Client: A loop tryptophan, next to a proline, stands out in the site on my target, an SGNH/GDSL hydrolase family protein.

The target sequence is MKPLLALAVLAVLASCSASGTHDAAPSPSATASPSQSASLHSSGHPSGLTRVSVLGDSHSSWPGSWFERSVADGSVPGAALGVFSSHPGRTSIALQAWVAEATAQGGVVLVQAGTNDLLLDGAPPARAAQGVEQLVGAVSAHGAESVLVSVPPSATLGTATNQLNALLKAWAAAHGVPWLDVTSAVTAADGTWRPGLSDDGIHANASGGALMAEAARGQLPRLLAAM

My starting minibinder is MKIILIIDPEKVEEFIEENRELLLELLELAEERGEDSVKFEVRDSNDPDDKKVQIMMSVRRAATGKIMVYYYDFKKDKTETKELKE

Here is the predicted structure of the unmutated complex.
Amino acid sequence: MKPLLALAVLAVLASCSASGTHDAAPSPSATASPSQSASLHSSGHPSGLTRVSVLGDSHSSWPGSWFERSVADGSVPGAALGVFSSHPGRTSIALQAWVAEATAQGGVVLVQAGTNDLLLDGAPPARAAQGVEQLVGAVSAHGAESVLVSVPPSATLGTATNQLNALLKAWAAAHGVPWLDVTSAVTAADGTWRPGLSDDGIHANASGGALMAEAARGQLPRLLAAM
Amino acid sequence: MKIILIIDPEKVEEFIEENRELLLELLELAEERGEDSVKFEVRDSNDPDDKKVQIMMSVRRAATGKIMVYYYDFKKDKTETKELKE
Repeated sequence: MKPLLALAVLAVLASCSASGTHDAAPSPSATASPSQSASLHSSGHPSGLTRVSVLGDSHSSWPGSWFERSVADGSVPGAALGVFSSHPGRTSIALQAWVAEATAQGGVVLVQAGTNDLLLDGAPPARAAQGVEQLVGAVSAHGAESVLVSVPPSATLGTATNQLNALLKAWAAAHGVPWLDVTSAVTAADGTWRPGLSDDGIHANASGGALMAEAARGQLPRLLAAM
Repeated sequence: MKIILIIDPEKVEEFIEENRELLLELLELAEERGEDSVKFEVRDSNDPDDKKVQIMMSVRRAATGKIMVYYYDFKKDKTETKELKE
């Protein structure tokens, strides 16, 4: 214990984000180091780990996000954490600025964007989809493989979010881009969050993040092996 | 569990290294309450009129069993992930 304090006083607040939803703490053991020299652009490495980065917005960067709870915490078999390039509040167009960063380690880049195109720019789903599609194209132009990730639900823009996801899924299929569906378990039919999975209507809470992470863990090993 | 942490944001890594036991104790407390993480909002001011969050941080037991610290620095627009040894 150090008597000299260059640091400010810690103020402890009672948790107000715990809506009575709690899944147990996650299970153990992954490689501690992401510094393995896994293949930088191939998902077909049966003897090695695939480098997996994210290029995304707050859905990937918020505390408790599905990416933090899966690839970044070492719990996805066959994956090693690459670049964690997540930028709250950014549209698909703005995320272009970080493609070089997100692709710097090669391998596979998970692309998740479009919420802020709808929410902050008021873009119609077709324009948001074009922006996300161009972002995937930029990742490919930098020599990395892409996986396109489903867009999380929205309390206020559920219909538009459903439309965006339908467009992106169809585009991914038409262009041979794998589709990672992390949101089906957390999305109601109208594109809003299922009860208890978001506290602000925009971001997953701990329970929502855990469900989305389980979906990623369940799909990523197969997706990465096929690439 | 959410905690407001008032420190120099440039010293967050030093704080993590120097307060390992505190962070583990807070995580255990959160887990006893049925939560899986401790979330921190790092601010550089105790002024009640200055609520600007400089860093969002979480401490959580990963599915691997390792204790992980994740933080996002708004000013640098950077995400860091670290293992916290027990």

Consultant: That is target W62, which the binder's M56 rests against, along with target P63. Every structure and every effect on binding here is predicted by a model, not measured.

Client: What about I6->A, K66->V and D77->W in the binder?

Consultant: I6 grazes target A8, K66 has no steady contact, and D77 hydrogen-bonds to target H87. Computed binding goes down sharply, with no reliable pose. Tryptophan may fit poorly beside H87, though the three substitutions cannot be separated.

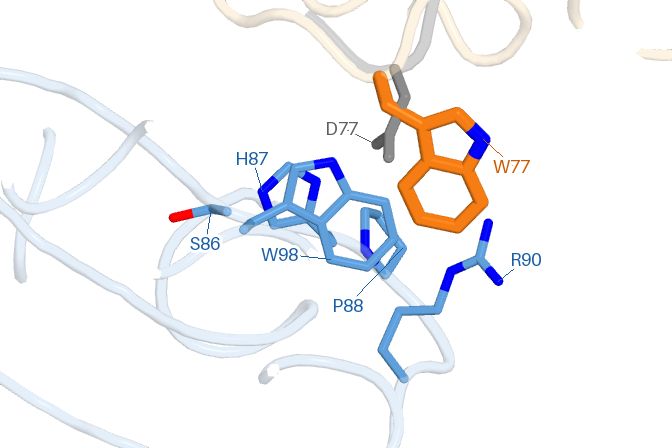
D77->W near target H87 and R90, with the old side chain gray, the new one orange and target residues blue. Here and below, any dashes link polar atoms that lie close in one sampled model; some don't hold up in repeat predictions, and the text doesn't count them.

Client: And L22->V with R61->M?

Consultant: Neither original residue holds the target steadily. The pair is predicted to diminish binding greatly, leaving the binder without a dependable placement. The contacts don't explain why.

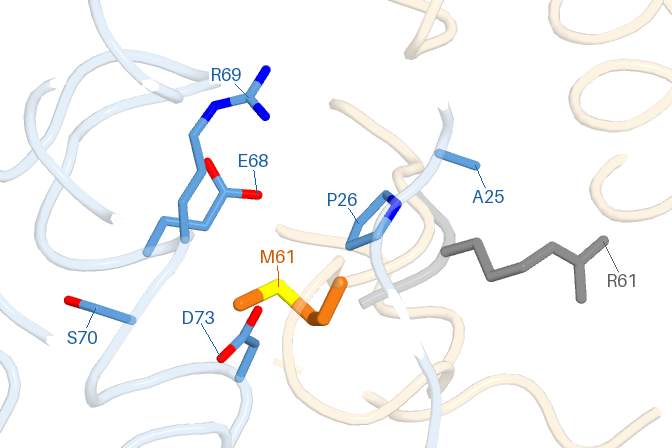
R61->M near target E68, R69 and D73.

Client: Suppose I combine E35->S, A62->M and Y70->R?

Consultant: E35 makes no lasting contact, A62 sits against target D73, and Y70 leans on target E68. Computed binding goes far down, and no convincing complex forms. Methionine may crowd D73, or arginine may suit position 70 poorly.

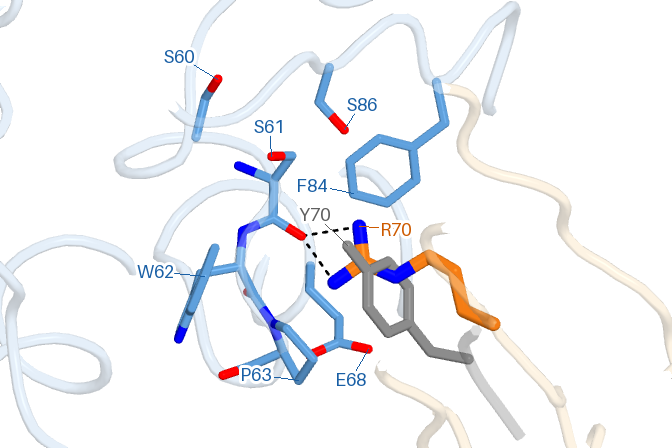
Y70->R near target P63, E68 and F84.

Client: How does I3->V with K78->R fare?

Consultant: I3 brushes target L10 and A11, while K78 forms a salt bridge with target E101. This variant is predicted to boost binding and becomes the baseline. V3 grazes target V12, and R78 has no steady partner. The binder shifts, settling its R60 against target E68 and its A63 against target S75, which may account for the gain.

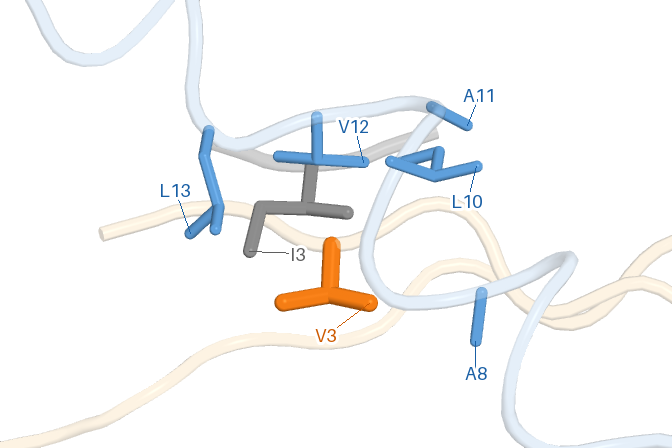
I3->V near target L10, A11 and V12.

Client: On that baseline, A62->E and D77->S?

Consultant: A62 touches target D73; D77 engages target H87 and now forms a salt bridge with target R90. Computed binding goes down steeply, without a trustworthy pose. Glutamate could repel D73, and serine gives up the charge that pairs with R90.

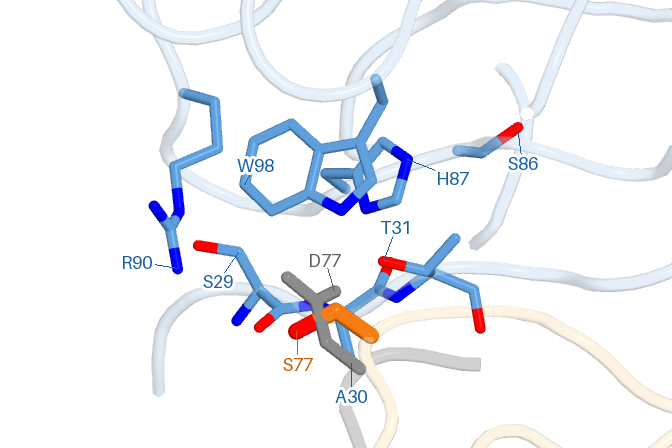
D77->S near target H87 and R90.

Client: What of M56->A and R60->Q?

Consultant: M56 lies against target P63, and R60 forms salt bridges with target E68 and D73. Together they are predicted to diminish binding severely, and the placement becomes uncertain. Losing nonpolar bulk, positive charge or both could be responsible.

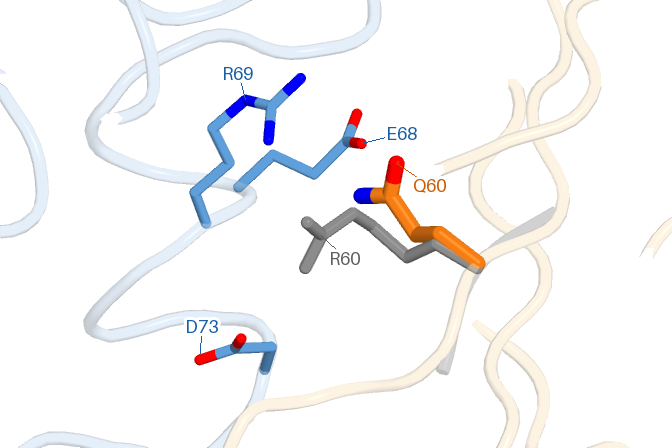
R60->Q near target E68, R69 and D73.

Client: Then I4->E with Y70->T?

Consultant: I4 skims target A8 and V12. Y70 rests on target E68 and A72, hydrogen-bonding to the latter's backbone. Computed binding goes up, so this is the new baseline. E4 has no steady contact, but T70 nestles against target P63 and E68 and takes over from binder S58 in hydrogen-bonding to E68. Binder R60 gains a hydrogen bond to that residue's backbone. A short hydroxyl side chain plausibly fits better, though position 4 may contribute.

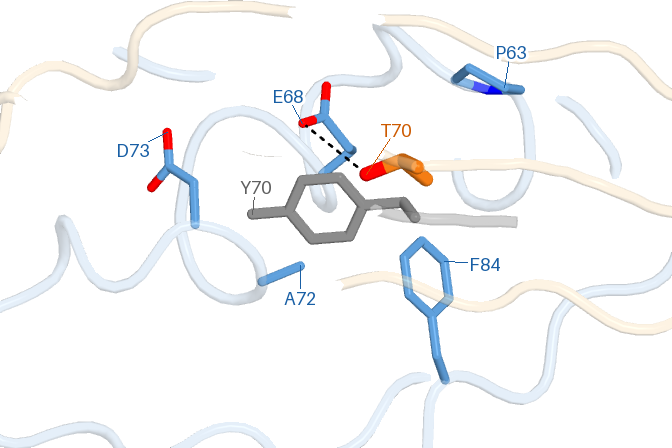
Y70->T near target P63, E68 and A72.

Client: What happens with E28->D and D77->Q?

Consultant: E28 has no regular partner, and D77 hydrogen-bonds to target H87. Down goes computed binding. D28 also stays clear, while Q77 trades H87 for a hydrogen bond to target R90, suggesting that H87 is the more useful contact.

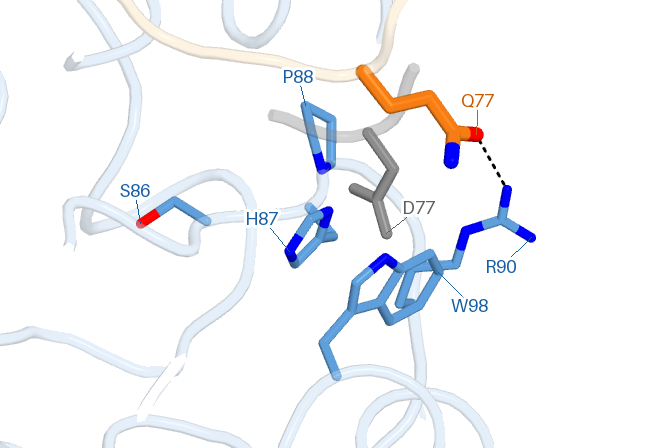
D77->Q near target H87 and R90.

Client: And I7->R plus S45->N?

Consultant: I7 has no steady contact, and S45 just reaches target A14. Computed binding stays about level, so the baseline stands. R7 brushes target L7 and N45 loses touch. New contacts with target V12, L13 and A18 may offset binder T79's lost hydrogen bond to the backbone of target S61.

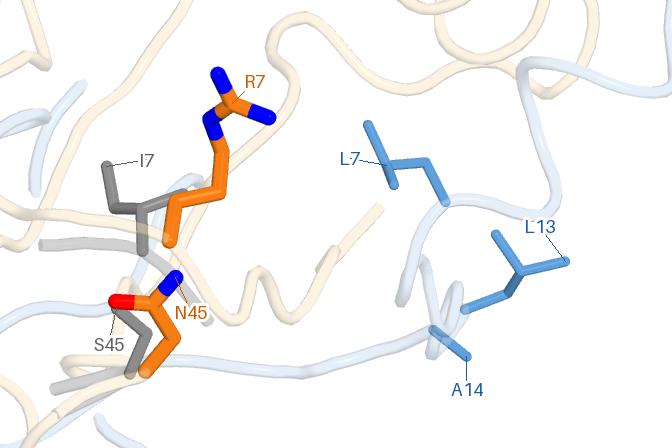
I7->R and S45->N near target L7, L13 and A14.

Client: How about E4->I and T70->F?

Consultant: E4 lacks a partner; T70 touches target P63 and hydrogen-bonds to target E68. The variant is predicted to diminish binding. I4 grazes target A11, and F70 lies on target E68, A72 and D73 with no hydroxyl to offer. Binder R60 also loses its hydrogen bond to the E68 backbone. Weaker bonding around E68 is a likely cause, though position 4 changes too.

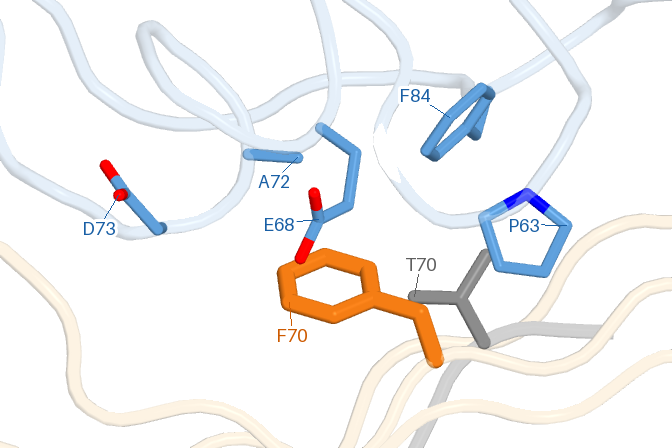
T70->F near target E68, A72 and D73.

Client: What if R60->Q comes with Y71->L?

Consultant: R60 bridges target E68 and D73, whereas Y71 only skims target P63. Computed binding goes down heavily, with no credible pose. Both variants with neutral glutamine here fare this way, which points to the charge without isolating it.

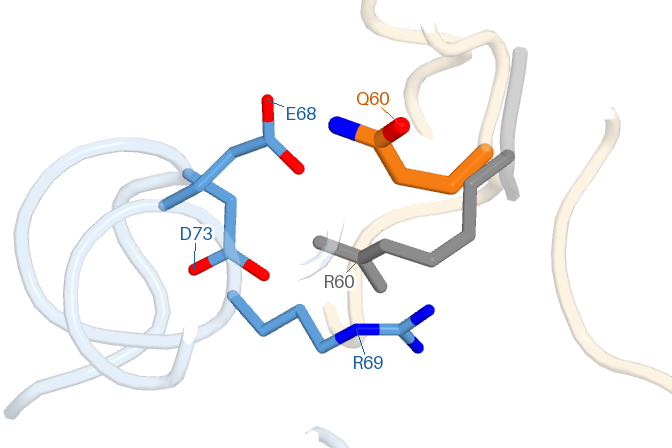
R60->Q beside target E68, R69 and D73.

Client: Consider E18->K, E25->N and A63->F.

Consultant: Neither glutamate contacts the target steadily, and A63 lightly touches target D73 and S75. These are predicted to diminish binding drastically, and no firm placement emerges. Phenylalanine may be too large for this loop position, or the substitutions in the binder's helix may matter.

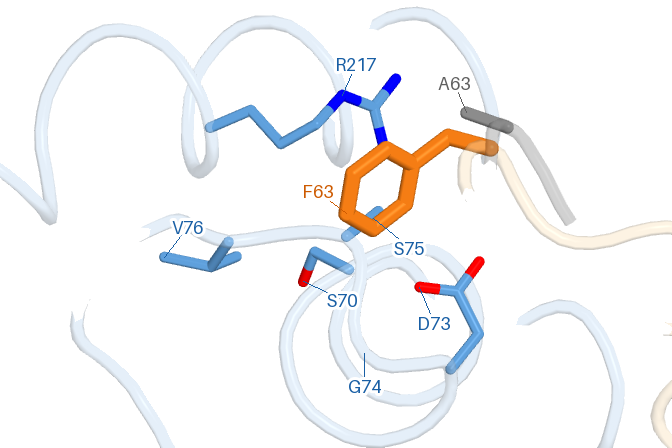
A63->F near target D73, G74 and S75.

Client: What do I6->L, E28->Q and S45->A do?

Consultant: I6 grazes target L13 and A14, S45 grazes A14, and E28 has no stable contact. Computed binding is essentially unchanged. L6 and A45 now brush target L7 and Q28 stays clear, apparently exchanging one set of light contacts for another.

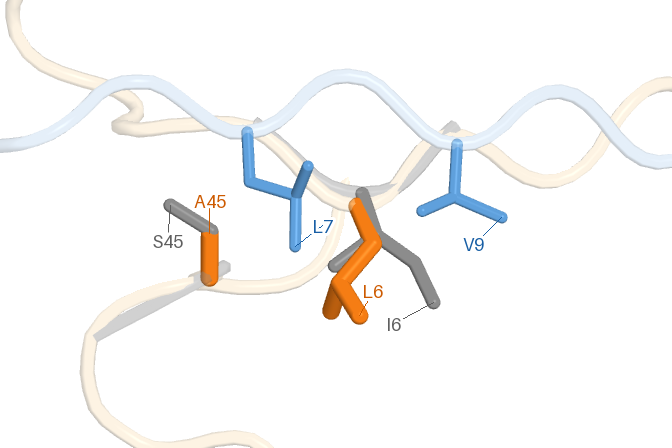
I6->L and S45->A near target L7 and V9.

Client: And N19->G with L22->N?

Consultant: N19 has no steady partner, and L22 just meets target V9. Computed binding hardly moves, and the baseline stays. Neither new residue holds the target, so the V9 contact seems dispensable.

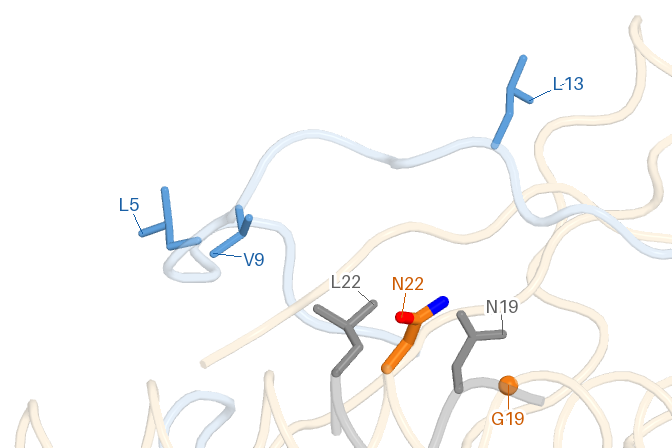
N19->G and L22->N near target L5, V9 and L13.

Client: What about E4->M, E28->K and A63->P?

Consultant: Neither glutamate has a lasting contact, and A63 skims target D73 and S75. The combination is predicted to boost binding and becomes the baseline. M4 brushes target A8, V9 and L10, K28 stays clear, and binder P63 sits against S75, although binder F74 leaves target W62. Proline may stiffen the loop in a useful shape, but no substitution earns the credit alone.

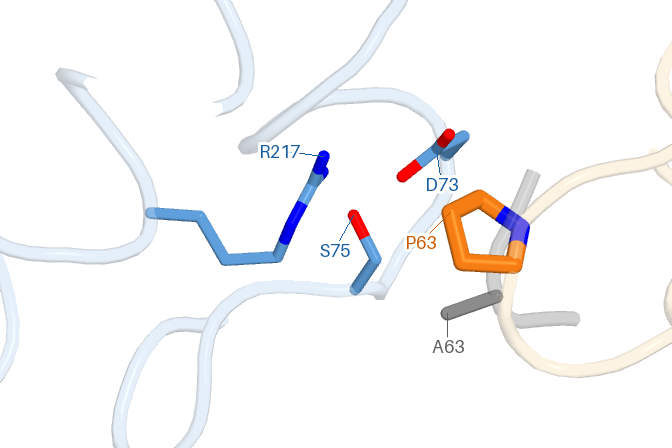
A63->P near target D73, S75 and R217.

Client: And M4->E with K39->Y?

Consultant: M4 lightly touches target A8 through L10, and K39 grazes target P63 and G64. Computed binding holds roughly steady, so neither is kept. E4 forms a backbone hydrogen bond with L10, while Y39 lies against P63 and G64 and hydrogen-bonds to target R69. These added contacts don't explain the flat result.

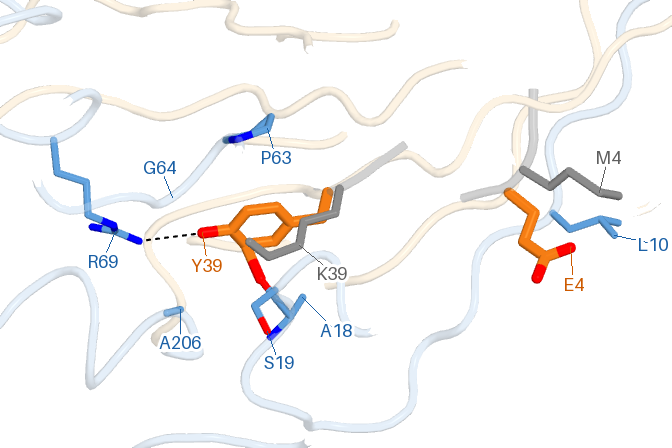
M4->E and K39->Y near target L10, P63, G64 and R69.

Client: Which design is best overall?

Consultant: The one carrying I3->V, I4->M, E28->K, A63->P, Y70->T and K78->R. Its interface is confidently modelled, and its computed binding is far above the start's.

Its sequence is MKVMLIIDPEKVEEFIEENRELLLELLKLAEERGEDSVKFEVRDSNDPDDKKVQIMMSVRRAPTGKIMVTYYDFKKDRTETKELKE

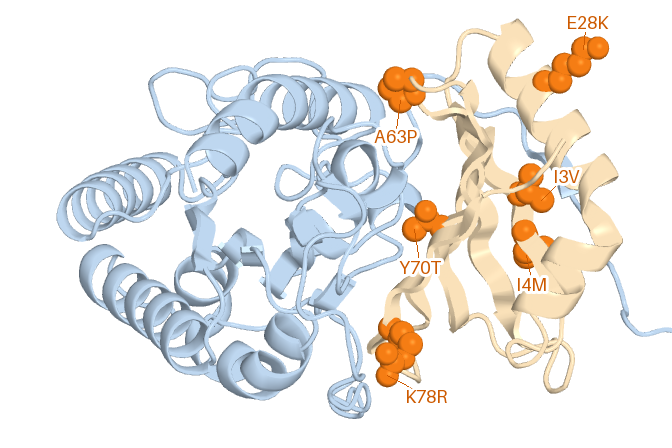
The final complex, with the target pale blue, the binder pale orange and side chains that differ from the start as orange spheres.

Client: So what does this target want?

Consultant: The predictions favor an interface carried mainly by the binder's strands: arginine at 60 to pair with target E68 and D73, a small hydroxyl side chain at 70 for E68, and aspartate at 77 for target H87. Binder M56 supplies nonpolar bulk against target W62 and P63, and binder D36 pairs with target R69. Compact residues seem to suit binder positions 62 and 63, beside target D73 and S75.

They disfavor removing the charge at binder 60 or 77, placing bulk or acid at 62, and using phenylalanine at 63 or 70, though each lesson comes from combined substitutions. Extra contacts with the target's N-terminal stretch bring no consistent predicted gain.